A minibinder against a Mut7-C RNase domain protein

The starting design is a helical minibinder of 64 residues that lays its first and fourth helices against a Mut7-C RNase domain-containing protein from Desulfobacterales.

Target: MGKSATIRFAADKNVGKLAKWLRLLGFDTLYESDAPKAGTTGFWEKDRIFLTRTKKRFLGHTGLQHHIFISSDRVADQLVEVIQTLGFVSADLRLFSRCIRCNQPIKTVGKEEVVASVPEYVWEIHDVFKSCGSCGRVYWPGSHIERSYKMITRLFS

Starting design: MTRAERMRQNEENIADYIERAFLKDEPFDEEEVIREAGVSREDFEELKNSGPAVSDYLILLQNR

In silico complex, binder last:
């Protein structure tokens, strides 16, 4: 069972791109600047790991049991910091399993269910679709998923 | 070339540029993407607004 199924994050406002990447990797990651209803309800749950680039917040009393200070301003290096601190390997990841915008799991949906929701050229050439039950965004496999995965695999080598 | 083939090629050209800029740690904006990927503004806006392929690349990889 991969660590993405059990480890959850709370991302400070200054690590928003990192939060989106962690969602792409399959981690439940709340981002402080998301809309209040979607982004703040569970943000301070004790078992979330707090990610911040602000030393005062890293050292402060948030009520969360674990904090990680993120020192780099480059997201690829921020990912390395998280991966190394927590000891992730590539087998821990669940790529293309979570909406990067809403932080909700995405689920396979039937091709005919999305004919009105995607561009004609996409519908014509793709047979597999997933959607976010929260925001309704429809996802399909494409070069951005494959390229993003390839870029991050070097972080585990 | 069909419309579907053109739009698929446009998406790949956009992804190629954005990935290259990201790996070099170079900032970019949408005007640079349009110019460097060689896509029309109309096609770029359609791709950006019609699903996550281009929009997620911008979210994940744009220098911000």
């Amino acid at each position: 069972m991969g660590k993405s199924a059990t480890i959850r994050f709370a991302a400070d406002k200054n690590v928003g791109k990192l939060a989106k990447w962690l969602r792409l990797l399959g981690f439940d990651t709340l981002y402080e600047s998301d809309a209040p209803k979607a982004g703040t309800t569970g943000f301070w749950e004790k078992d979330r790991i707090f990610l911040t680039r602000t030393k005062k917040r890293f050292l402060g009393h948030t009520g969360l049991q674990h904090h990680i200070f993120i020192s780099s301003d480059r997201v690829a290096d921020q990912l390395v910091e998280v991966i190394q601190t927590l000891g992730f390997v590539s087998a821990d990841l669940r790529l293309f399993s979570r909406c990067i915008r809403c932080n909700q799991p995405i689920k396979t949906v039937g091709k005919e269910e999305v004919v009105a929701s995607v561009p004609e050229y996409v519908w014509e050439i793709h047979d597999v679709f997933k959607s976010c039950g929260s925001c309704g965004r429809v996802y399909w496999p494409g070069s951005h998923i494959e390229r993003s995965y390839k870029m991050i695999t070097r972080l585990f080598s | 070339m069909t419309r579907a083939e053109r739009m698929r090629q446009n998406e790949e050209n956009i992804a190629d540029y954005i990935e290259r800029a990201f790996l070099k740690d170079e900032p970019f904006d949408e005007e640079e993407v349009i110019r460097e990927a060689g896509v029309s503004r109309e096609d770029f806006e359609e791709l950006k607004n019609s699903g996550p392929a281009v929009s997620d690349y911008l979210i994940l990889l744009q220098n911000r």

The binder's first helix runs from the target's Y121 past R147 and M151 to V75. Its fourth helix meets the target's K20, W21, I100 and R137, while the preceding loop rests against the target's Y139 and W140. All structures and outcomes here are computed, and none is measured in a laboratory. Each variant is made from the current lead, initially the starting design, and compared with it.

The first swap is L60W. The binder's L60, in the fourth helix, sits against the target's K20, W21 and I100 and makes a backbone hydrogen bond to W21. Predicted affinity decreases sharply, and the binder can no longer be placed with confidence. A site that accommodates leucine probably lacks room for an indole ring.

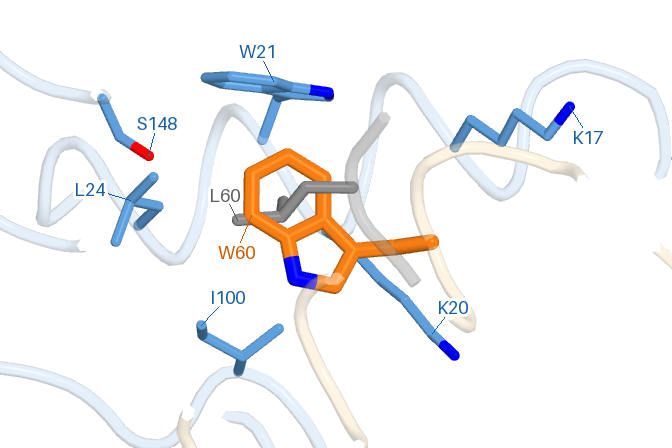
L60W near the target's K20, W21 and I100, with the old side chain gray, the new one orange and target residues blue. These views use one predicted model apiece and draw its polar contacts as dashes; a bond that most other predictions lack is treated as absent in the text.

F22Q and D56E come together. F22, in the binder's first helix, touches the target's V75 and M151, while D56, in the fourth, touches the target's I100 and forms a salt bridge with R137. The pair is predicted to be severely damaging, and no reliable bound structure emerges. A polar amide may suit the hydrophobic patch poorly, or a longer acid may misalign the salt bridge, but this variant cannot distinguish the two.

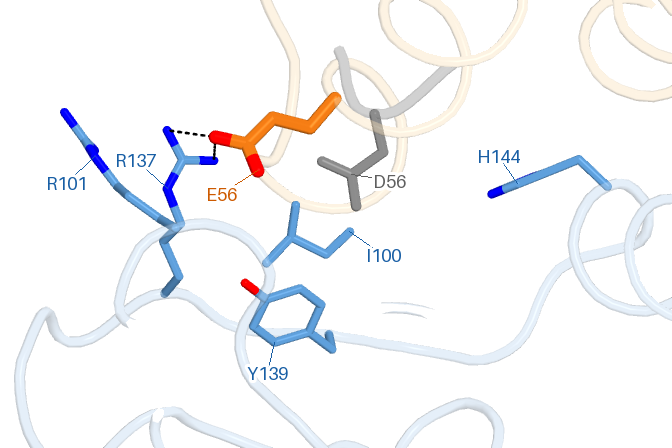
D56E with the target's I100, R101 and R137.

Y57E replaces a fourth-helix tyrosine that leans on the target's H144 and R147. Predicted binding is reduced, and the binder's placement becomes uncertain. Although an acid might seem a natural partner for arginine, the broad face of the ring is probably more useful here.

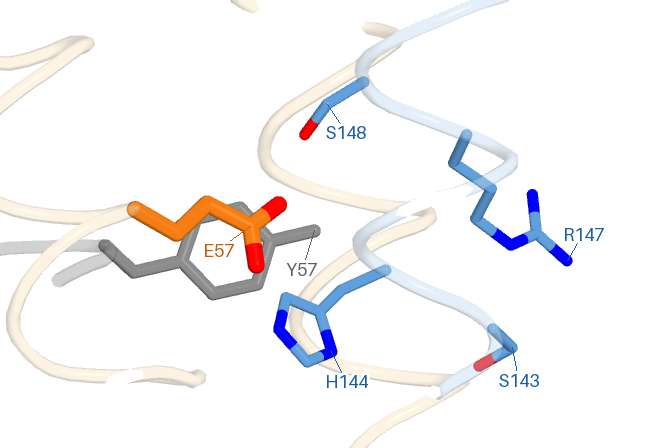
Y57E beside the target's H144 and R147.

The next variant combines Q9R, at a first-helix position with no consistent target contact, and L61A, at a fourth-helix leucine touching the target's W21 and M151. Predicted binding is essentially unchanged, and the starting design is retained. R9 also finds no lasting partner, and A61 only grazes the target's K17. Unless the swaps offset each other, the leucine seems to contribute little.

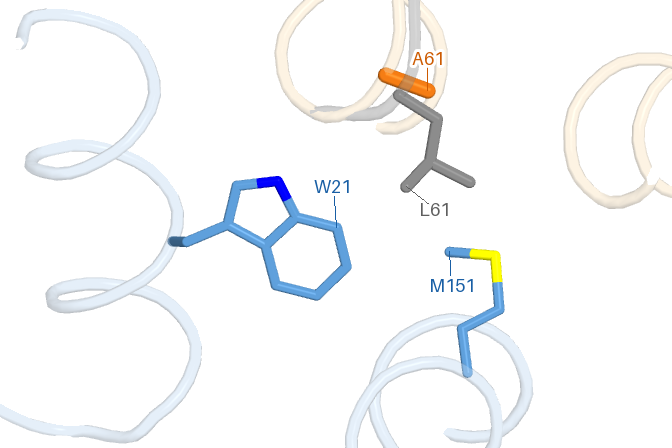
L61A with the target's W21 and M151.

L61Y puts an aromatic ring in place of that same leucine, next to the target's W21 and M151. Predicted affinity increases, and this variant becomes the current lead. Y61 keeps both contacts and adds a hydrogen bond to the target's S148. Tyrosine appears to fit because it covers the hydrophobic surface while reaching a polar partner beyond leucine's range.

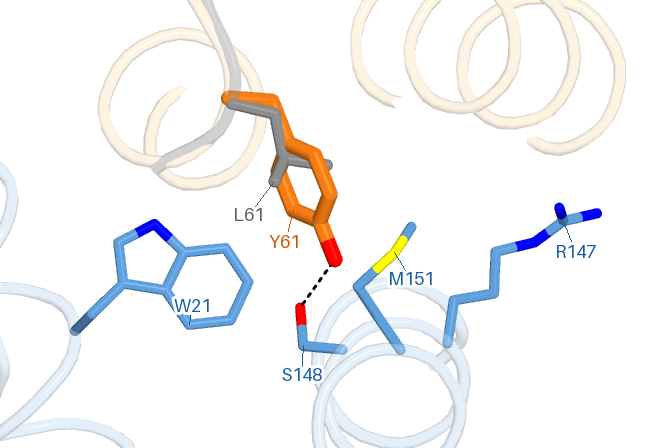
L61Y among the target's W21, S148 and M151.

Y61N then exchanges the tyrosine, with its contacts to the target's W21, M151 and S148, for a small amide. The modelled interaction gets weaker. N61 merely brushes the target's K17, W21 and M151, and the bond to S148 is gone. Hydrogen-bonding capacity is apparently of little use without the ring's reach and surface.

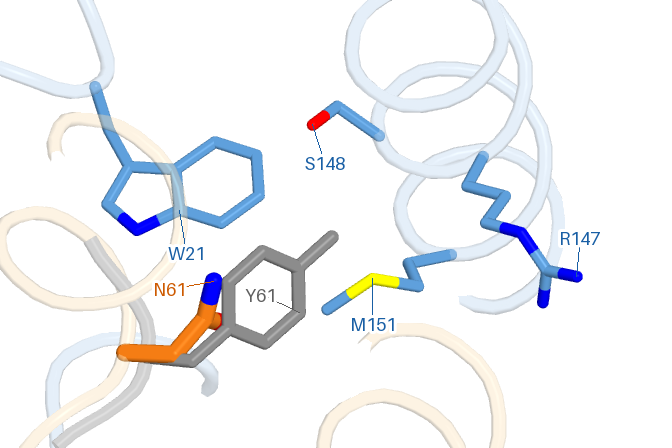
Y61N with the target's W21, S148 and M151.

Two first-helix swaps follow, D16N and F22L. The binder's D16 forms a salt bridge with the target's R147, and its F22 now lies against the target's V75, A76 and M151. Predicted affinity is much lower, with no dependable model of the complex. Either the lost charge or the smaller hydrophobic side chain could be responsible.

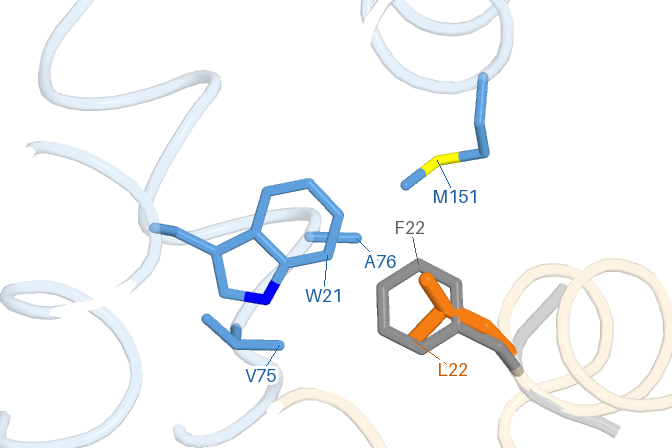
F22L near the target's V75, A76 and M151.

E12F alters another first-helix acid, which in the current lead also pairs with the target's R147. The swap is predicted to be tolerated, with no clear gain, and is not carried forward. F12 makes only glancing contact with R147, and the binder's D16 loses its salt bridge to that arginine too. These ion pairs may therefore matter less than their presence suggests.

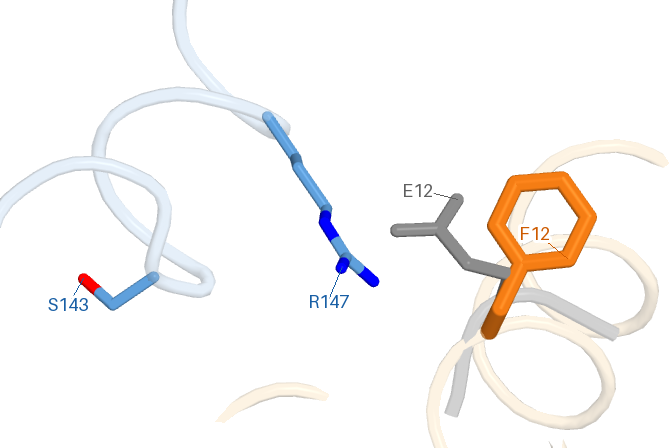
E12F beside the target's S143 and R147.

F22L now appears alone, replacing the ring that spans the target's V75, A76 and M151. Predicted binding is greatly reduced. L22 holds on to M151 but no longer reaches V75 or A76, suggesting that this patch needs phenylalanine's size and shape as well as its hydrophobicity. The swap is enough to account for the earlier result with D16N, whose own effect remains unknown.

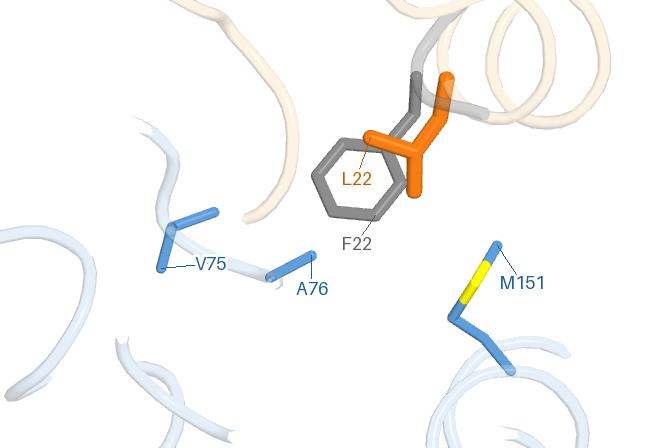
F22L with the target's V75, A76 and M151.

E19S shortens a first-helix glutamate that lies along the target's R147 and M151 and forms a salt bridge with R147. Predicted affinity decreases. S19 scarcely reaches M151, and the binder's Y57 also loses touch with R147. Glutamate probably serves twice here, supplying both a charge and a carbon chain for packing.

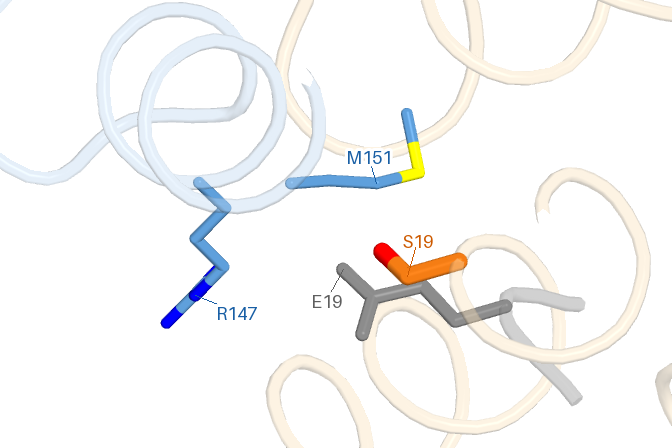
E19S with the target's R147 and M151.

E26R reverses the charge of a binder loop residue that has no persistent contact with the target. Predicted affinity stays about the same, and the current lead stands. R26 likewise finds no regular partner, which probably explains why its charge matters so little.

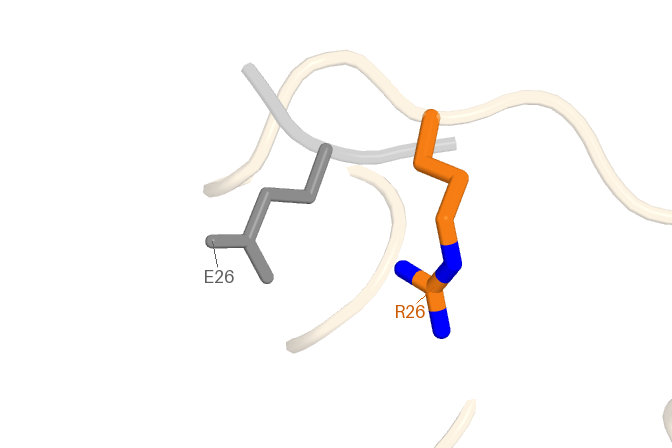
E26R, with no target residue close enough to be drawn.

E12K is paired with Q62N. The binder's E12 makes a salt bridge with the target's R147, and Q62, in the binder's tail, makes a backbone hydrogen bond to the target's K17. Predicted binding is improved, and both swaps enter the current lead. K12 has only marginal contact with R147, and N62 preserves the bond to K17. Elsewhere, the binder's R64 regains a backbone hydrogen bond to the target's K17, and its S50 meets the target's P119. These contacts may help, but neither swap can be credited individually, and placing lysine near arginine offers no obvious benefit.

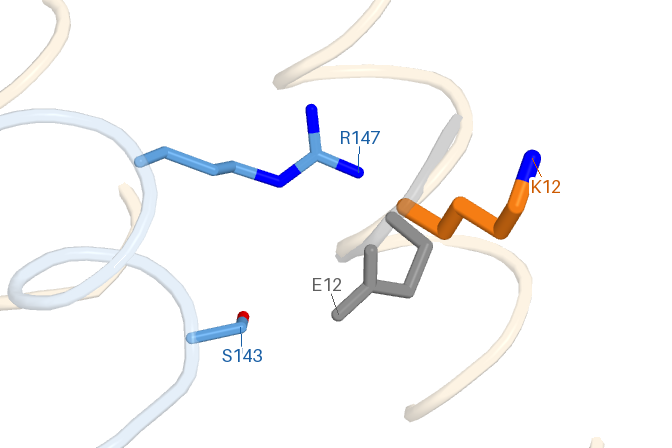
E12K near the target's S143 and R147.

A15F enlarges a first-helix alanine that touches the target's R147. The modelled interaction gets much stronger, making this variant the current lead. F15 lies against both H144 and R147 of the target, while the binder's Y57 gives up its contact with R147. The binder's P52 also gains contacts with the target's R137 and V138 and a backbone hydrogen bond to H144. The ring likely fills space that alanine leaves open, and aromatic faces are good partners for histidine and arginine.

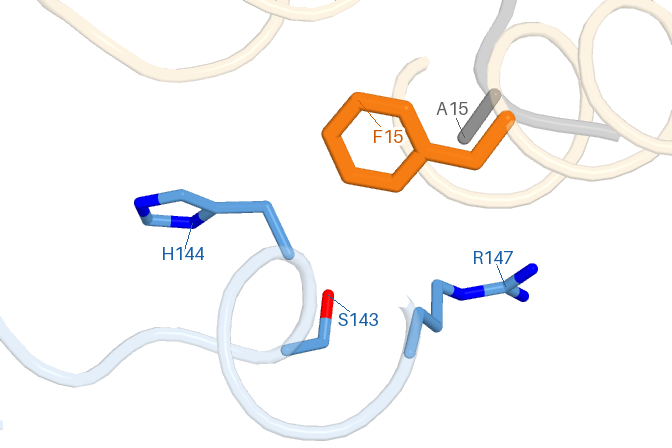
A15F with the target's S143, H144 and R147.

The following variant carries A53P and I59E. A53, in the loop before the binder's fourth helix, touches the target's H144, and I59, within that helix, rests on the target's K20. Predicted affinity is lower. P53 adds contact with the target's W140, and E59 forms a salt bridge with K20 and a backbone hydrogen bond to K17. However, the binder's P52 loses its bond to H144 and its D56 leaves the target's I100, so a disturbed fit may outweigh the additions.

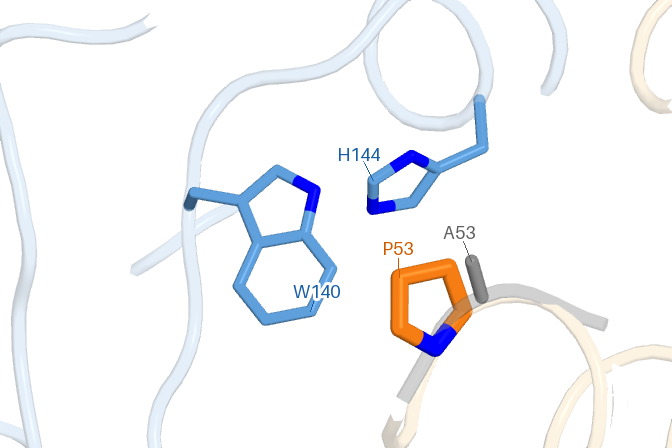
A53P beside the target's W140 and H144.

F15W and I59V change the ring against the target's H144 and R147 and the isoleucine against its K20. Together they are predicted to be highly damaging. W15 still touches H144 and R147, whereas V59 trades the K20 contact for a backbone hydrogen bond to the target's K17. The binder's E19 also stops packing against R147. Crowding by the larger ring and lost packing at position 59 are both plausible, and the variant does not separate them.

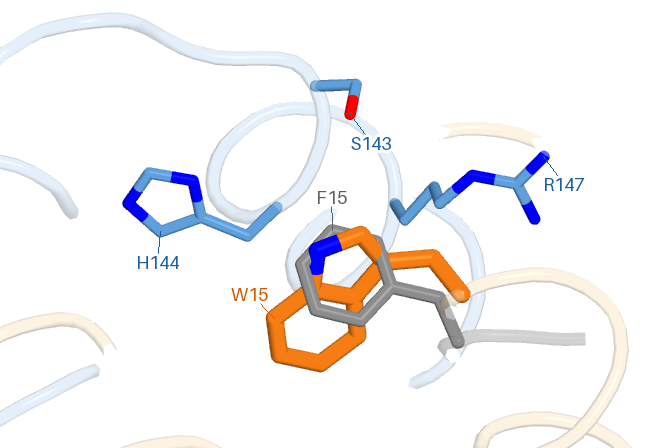
F15W with the target's S143, H144 and R147.

A53P by itself replaces the loop alanine next to the target's H144. Predicted binding is reduced. P53 again touches the target's W140 and H144, and the neighbouring P52 again loses its backbone hydrogen bond to H144. Consecutive prolines may restrict the loop to a less suitable shape. This could explain the decrease seen with I59E, leaving that swap's own effect unresolved.

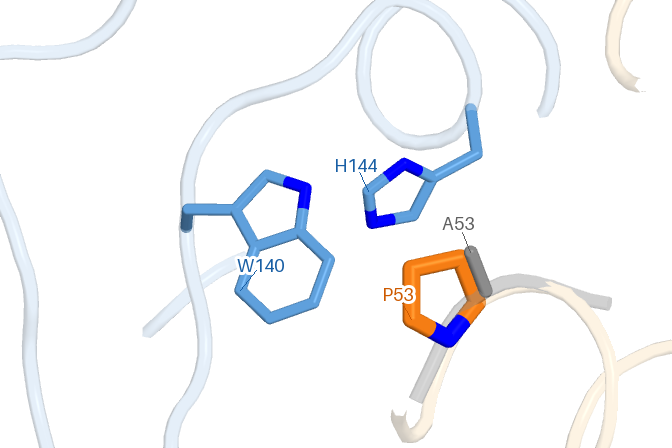
A53P with the target's W140 and H144.

S50A removes the hydroxyl from a serine in the binder's third helix that touches the target's P119. Predicted affinity decreases. A50 still touches P119, so the local contact does not explain the result. Farther away, the binder's E19, L23 and P52 lose contacts with the target's M151, R154 and R137, respectively, and other contacts form, suggesting a shift in how the binder sits.

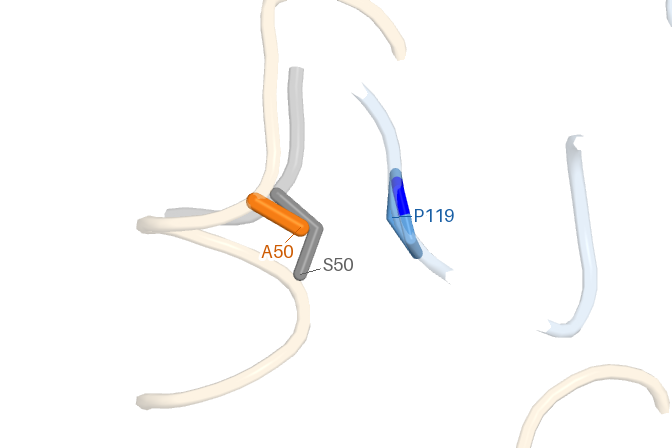
S50A next to the target's P119.

The best design overall is the lead established by A15F, which also carries L61Y, E12K and Q62N. Its predicted affinity is much higher than that of the starting design, and its interface is modelled with confidence.

Final design: MTRAERMRQNEKNIFDYIERAFLKDEPFDEEEVIREAGVSREDFEELKNSGPAVSDYLILYNNR

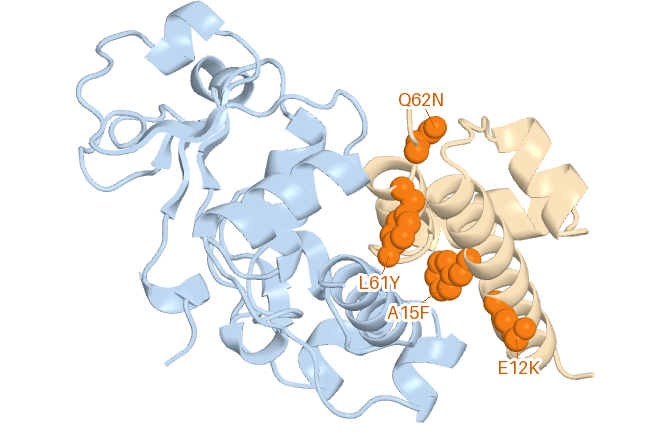
The whole final complex, with the target pale blue, the binder pale orange and the side chains that differ from the start as orange spheres.

For this target, the predictions favor aromatic side chains matched to particular sites: the binder's F15 against the target's H144 and R147, F22 across V75, A76 and M151, Y57 beside H144, and Y61 against W21 and M151 with a hydrogen bond to S148. They also favor leucine at binder position 60, next to the target's W21 and I100, and glutamate at 19, which both packs and pairs with the target's R147. The binder's S50 and A53 are best retained, along with the P52 backbone bond to the target's H144. Its D16 and D56 supply modelled salt bridges but are never changed alone, while positions 12 and 26 appear permissive.

The predictions argue against tryptophan at binder position 60, leucine at 22, proline at 53, alanine at 50, and small or acidic replacements such as S19, E57 and N61. They favor filling open space with a side chain of the right shape while preserving the fit around it, since an added contact or salt bridge does not by itself ensure higher predicted affinity.